Side-chain replacements in a minibinder against a GyrI-like protein

The target was a GyrI-like domain-containing protein from Aestuariimicrobium.

Target sequence: MTFTIDTPEIVDAPEMPWVGVRHRVTMQQMDQPAQSFATVAAWIAEHGATSEGPPFYKYEVIDMEAELTVVAGFAVDEPQQPDDTVFVGTLPAGRYLTVTHVGHPQDLVEVTRQLLEYAASNGLTFDCTPDQREWAARLEFYVSDESADMTTWETELAFKLAD

Starting binder sequence: RRRYRFSKKGKTYFDKIIDAMLEAKKKGVSMDDLREKLEEYSSRFAKWIHKPFALFGFYYDFLSSNSSSSRRRRRRRRR

All structures and binding outcomes here were predicted by computer, not measured.

With Leu38His + Leu63Asp in the starting binder, computed binding went down. Leu38, in the second helix, had rested against the target's Ala38, Ala41 and Ala42, while Leu63, in the third, had no lasting partner. Losing leucine from that nonpolar patch may have hurt, but the mutant could not be placed reliably, and neither replacement could be singled out.

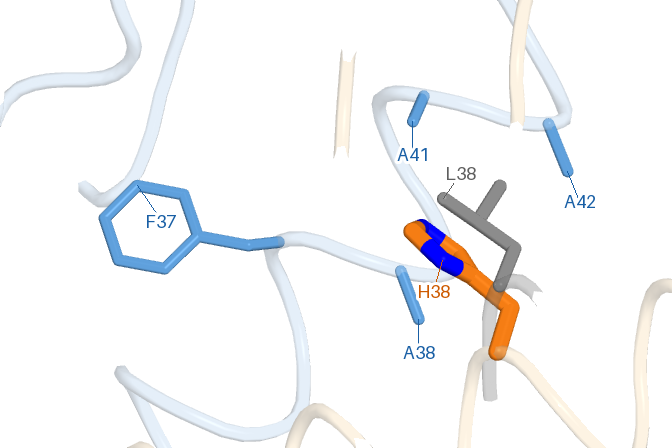
Leu38His beside target Phe37, Ala38, Ala41 and Ala42, with the old side chain gray, the new one orange and target residues blue. In every panel, a dashed line is a polar contact in that particular model; only those that persist from model to model count as bonds in the text.

Leu63Phe alone left computed binding about where it started. Neither side chain engaged the target consistently, and the starting design stayed in place.

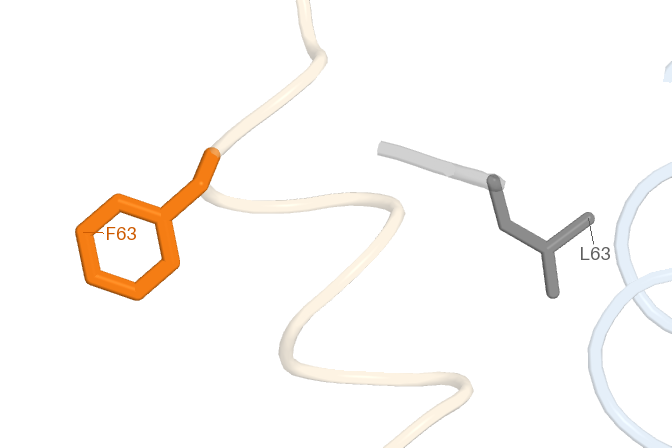
Leu63Phe, with the old binder overlaid on the new pose and no target residue close enough to draw.

Computed binding went up with Pro52Ile + Leu63Phe, which became the best design so far. Pro52, in the second helix, had made no persistent contact, whereas isoleucine reached the target's Pro105 and Trp153, and the binder shifted. Phe63 still lacked a partner and had done little alone, so the gain probably came from Ile52, which offered more nonpolar surface and a backbone better suited to a helix.

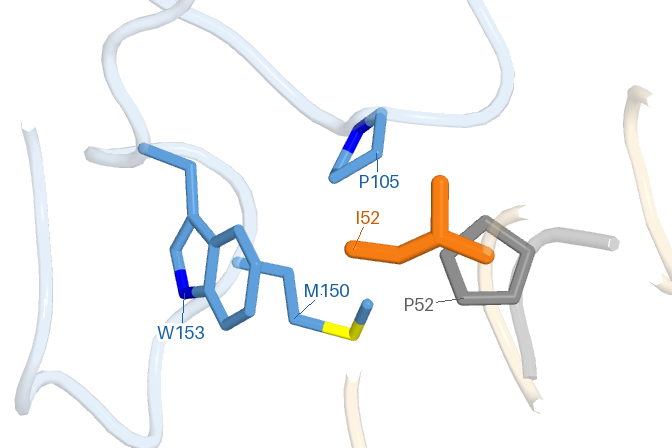
Pro52Ile near target Pro105, Met150 and Trp153, with the old binder overlaid on the new pose.

Leu22Lys, in the first helix, sent computed binding up and was carried forward. Like leucine, lysine lay against the target's Ala45 and Gly48, but it also hydrogen-bonded to Thr50 and the backbone of Ala49. Its carbon chain apparently did the leucine's job while its amine reached the polar loop beyond.

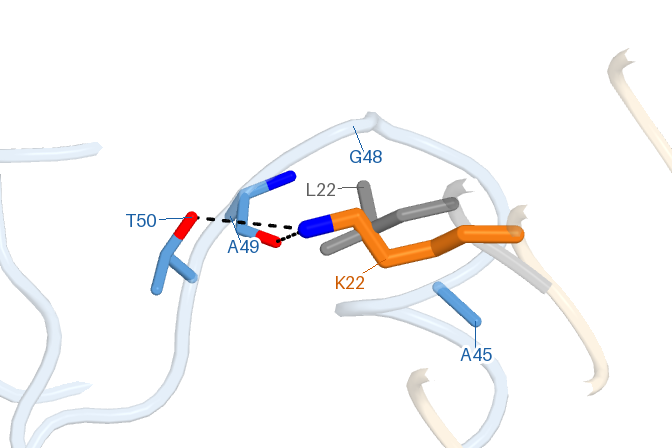
Leu22Lys with target Ala45, Gly48, Ala49 and Thr50.

The Arg1Tyr mutant showed little change in computed binding and was not kept. The binder's terminal arginine had only grazed the target's Pro14, and tyrosine found no regular partner.

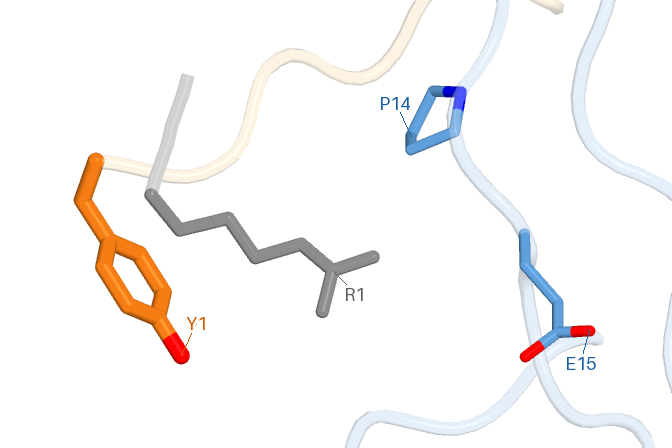
Arg1Tyr near target Pro14 and Glu15.

For Tyr4Phe, computed binding held level, so tyrosine stayed. In the binder's opening loop, phenylalanine retained the contact with target Val11 and added Ala13, while contacts elsewhere came and went. The hydroxyl seemed dispensable.

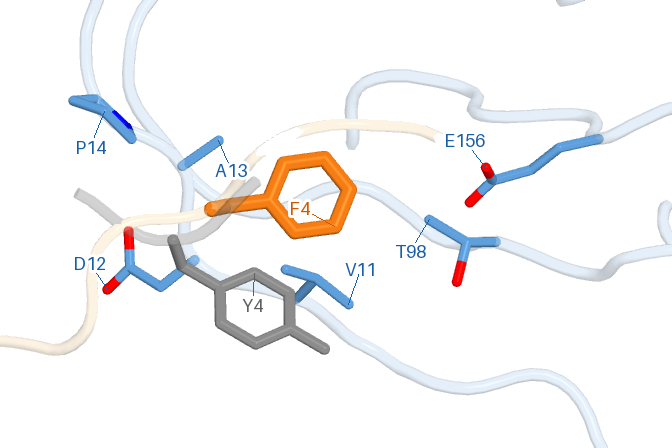
Tyr4Phe among target Val11, Asp12, Ala13 and Pro14.

Lys25Thr brought computed binding down and was dropped. From the first helix, lysine had lain along the target's Glu46 and hydrogen-bonded to its backbone. Threonine did neither, presumably because it was too short to span the gap.

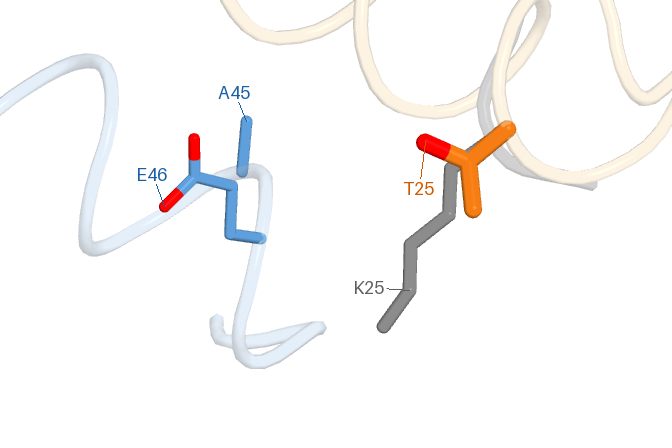
Lys25Thr beside target Ala45 and Glu46.

Computed binding was essentially unchanged by Ile18Met, which was set aside. Isoleucine in the first helix already covered the target's Ala41, Ile44 and Ala45. Methionine extended to Ser51 and Phe74 as well, but touching more surface brought no predicted advantage.

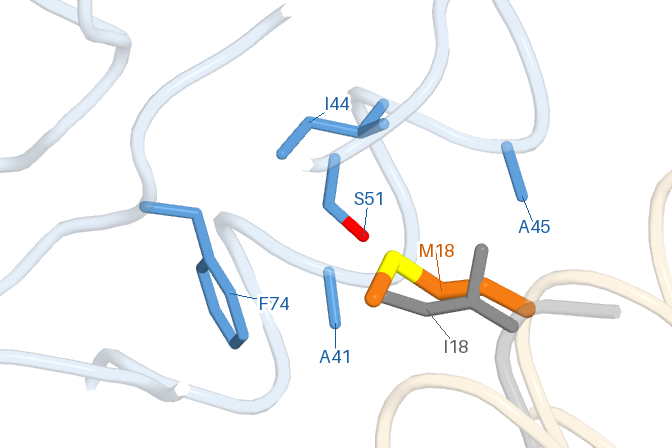
Ile18Met with target Ala41, Ile44, Ala45, Ser51 and Phe74.

Phe63Glu made no real difference to computed binding, and phenylalanine remained. The ring had only brushed the target's Leu116, and glutamate held no contact, although the binder moved. Position 63 appeared to contribute little at this stage.

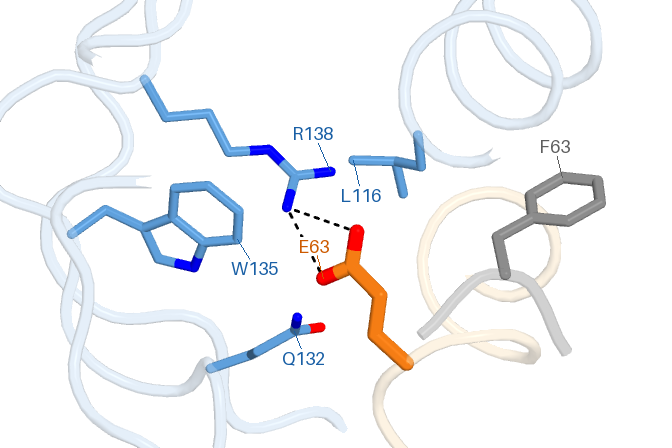
Phe63Glu near target Leu116, Gln132, Trp135 and Arg138, with the old binder overlaid on the new pose.

With Tyr4Phe + Phe53Tyr, computed binding roughly matched the best design so far, and neither was adopted. Phe4 now merely skimmed the target's Met16. In the second helix, Tyr53 stayed against target Met27 and Met30 but exchanged packing with Tyr57 and Tyr59 for hydrogen bonds to Tyr59 and Glu140. That may have been an even trade, since a hydroxyl must give up water to form such bonds.

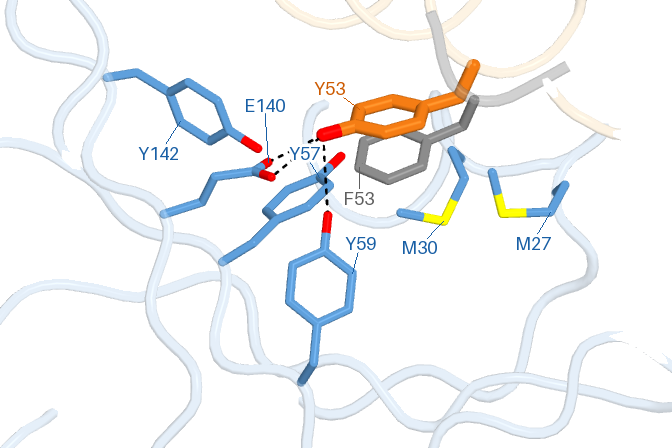
Phe53Tyr among target Met27, Met30, Tyr57, Tyr59 and Glu140.

Ser42Gly + Ile49Pro, both in the second helix, took computed binding down, and the pair was discarded. Ser42 had hydrogen-bonded to the target backbone at Ala34 and Ala38, and glycine lost that hold. Ile49 had sat among target Met30, Ala34, Tyr57 and Tyr142, whereas proline met only Met150 in a shifted pose. Both new residues tend to destabilize helices, so either could have been responsible.

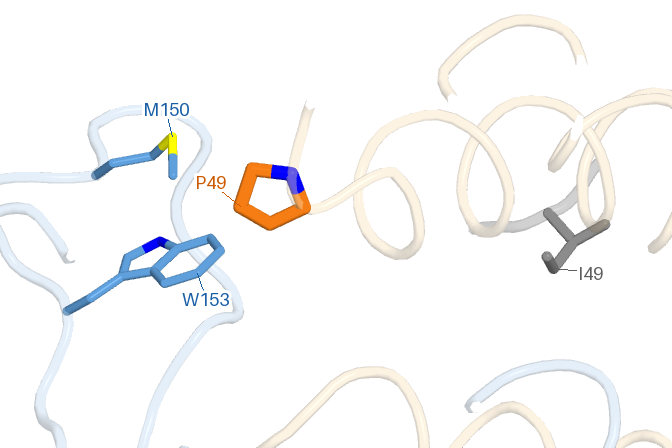
Ile49Pro near target Met150 and Trp153, with the old binder overlaid on the new pose.

On making Phe45Met, computed binding went up sharply, and this mutant became the best design so far. The second-helix phenylalanine had contacted the target's Tyr142, Asp145 and Trp153. Methionine kept Tyr142 and turned to Phe37 and Pro55. A flexible chain probably fitted this hydrophobic spot in a way the rigid ring could not.

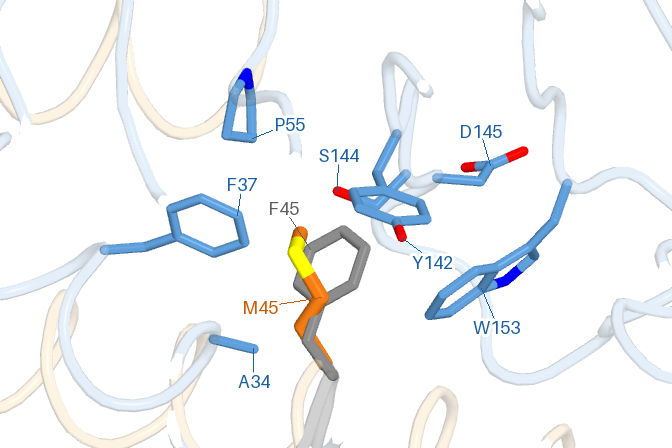
Phe45Met with target Phe37, Pro55, Tyr142, Asp145 and Trp153.

Computed binding went far down with Phe6Asp + Leu38Met, and both were rejected. Phe6, in the opening loop, had nestled among the target's Ala13, Met16, Tyr96, Phe141 and Ala158. Aspartate left that pocket, and the neighboring Ser7 lost its backbone hydrogen bond to target Glu156, which instead formed a salt bridge with binder Arg5. Met38 touched the same alanines as leucine, making the charge at position 6 the likelier cause, though it was not tested alone.

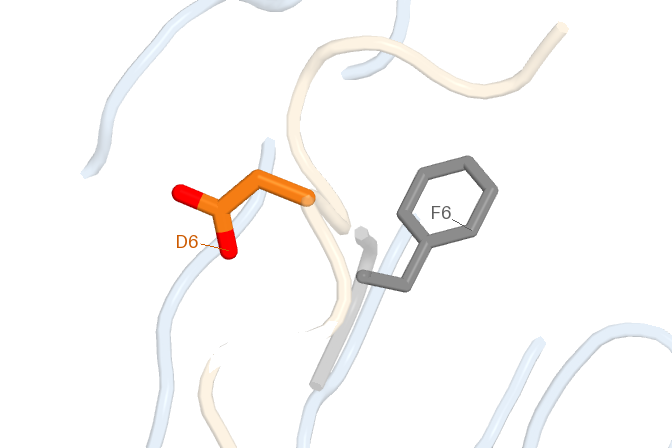
Phe6Asp, with the old binder overlaid on the new pose and no target residue close enough to draw.

Tyr4Arg + Lys22Glu moved computed binding down and was not retained. Arg4 gave up target Ala13 but kept Val11, gaining a salt bridge to Glu9 and a backbone hydrogen bond with Asp12, which also paired with binder Arg3. Glu22 kept target Ala45 but lost Gly48 and the bond to Ala49. A carboxylate cannot donate to a backbone carbonyl, and that loss may have outweighed the new loop contacts, although the replacements were not separated.

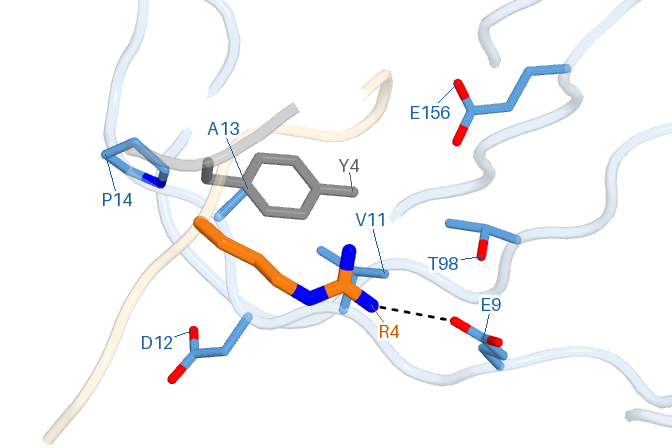
Tyr4Arg beside target Glu9, Val11, Asp12 and Ala13.

In the Phe6His + Ile49Val mutant, computed binding went down steeply, so the best design so far stood. Of the target pocket, histidine retained only Phe141, and binder Ser7 again lost its backbone bond to Glu156. Val49 kept target Tyr57 and Tyr142 and added Met30 and Asp31. This suggested, without isolating the cause, that a smaller, polar ring could not stand in for Phe6.

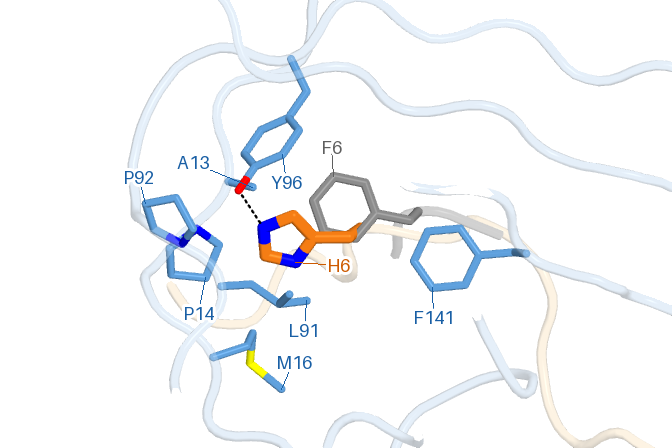
Phe6His with target Ala13, Met16, Tyr96 and Phe141.

Ser7His + Ser42Leu drove computed binding far down and was left behind. His7 still hydrogen-bonded to the target's Glu156, but serine's backbone bond and its contact with Pro54 were gone. Leu42 touched target Phe37 and Ala38 without serine's hydrogen bonds to that helix. The binder shifted, and its Phe14 came away from target Phe37 and Ala41, so extra bulk at either site may have disturbed the fit.

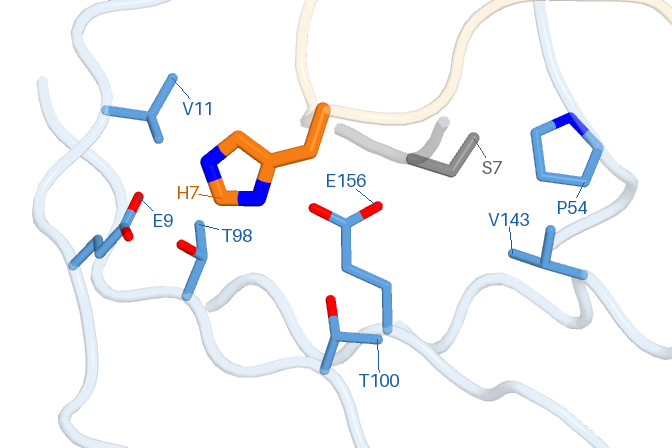
Ser7His near target Pro54, Val143 and Glu156.

Computed binding went down for Tyr13Asn, and the first helix kept its tyrosine. The ring had leaned on the target's Glu146, which the shorter asparagine scarcely reached. Binder Tyr4 and Ser7 also lost packing contacts, so the ring may have helped seat the adjoining loop.

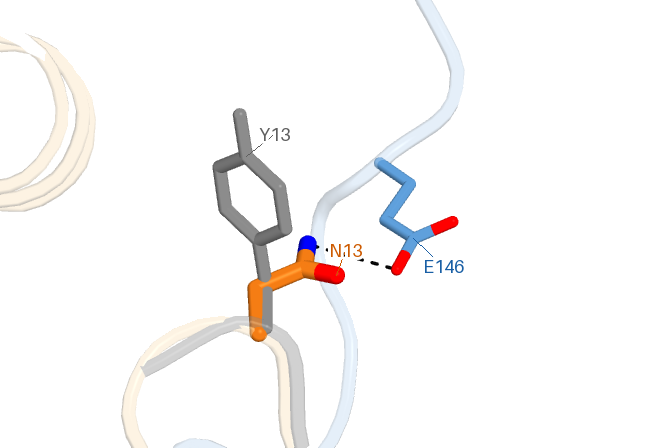
Tyr13Asn beside target Glu146.

With Phe62Ala, computed binding went up, and the replacement was kept. Phenylalanine in the third helix had found no stable contact, whereas alanine settled against the target's Val109 and Arg113. Binder Ile52 also gained target Gln106, though some contacts elsewhere lapsed. The small side chain probably let the binder and target helices approach more closely.

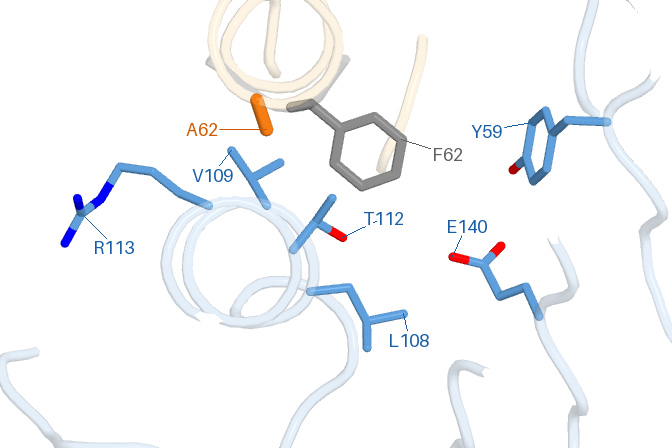
Phe62Ala with target Leu108, Val109, Thr112 and Arg113.

The best design overall carried Leu22Lys + Phe45Met + Pro52Ile + Phe62Ala + Leu63Phe. Its computed binding was far above that of the start, and its interface was predicted with confidence.

Final binder sequence: RRRYRFSKKGKTYFDKIIDAMKEAKKKGVSMDDLREKLEEYSSRMAKWIHKIFALFGFYYDAFSSNSSSSRRRRRRRRR

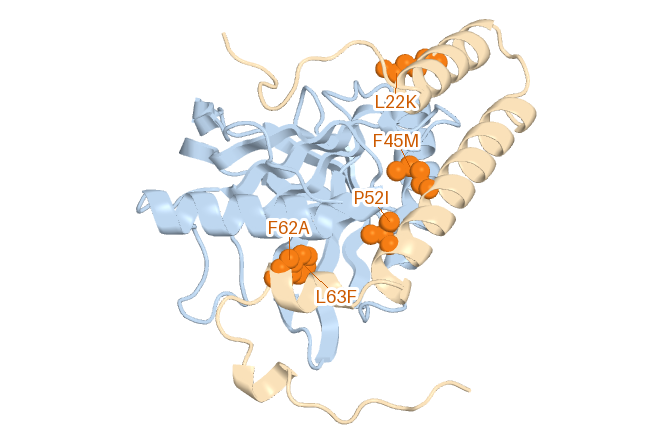
The whole final complex, with the target pale blue, the binder pale orange and side chains that differ from the start as orange spheres.

Against this target, the predictions favored nonpolar side chains matched in shape to each site. The clearest case was a flexible methionine at binder position 45, against target Phe37 and Tyr142. They also favored a small alanine at 62 against Val109 and Arg113, isoleucine at 52 beside Pro105, tyrosine at 13 along Glu146 and, judging from paired replacements, phenylalanine at 6 in the pocket around Tyr96 and Phe141. The preferred polar residues were long lysines at 22 and 25, reaching the target backbone at Ala49 and Glu46, and probably small serines at 7 and 42.

The predictions disfavored short side chains at binder positions 13 and 25. Less certainly, because these came in pairs, they argued against polar residues at 6, glutamate at 22, bulk at 7 or 42, and glycine or proline in the second helix. Extra contacts alone, as with methionine at 18, were not enough to raise computed binding.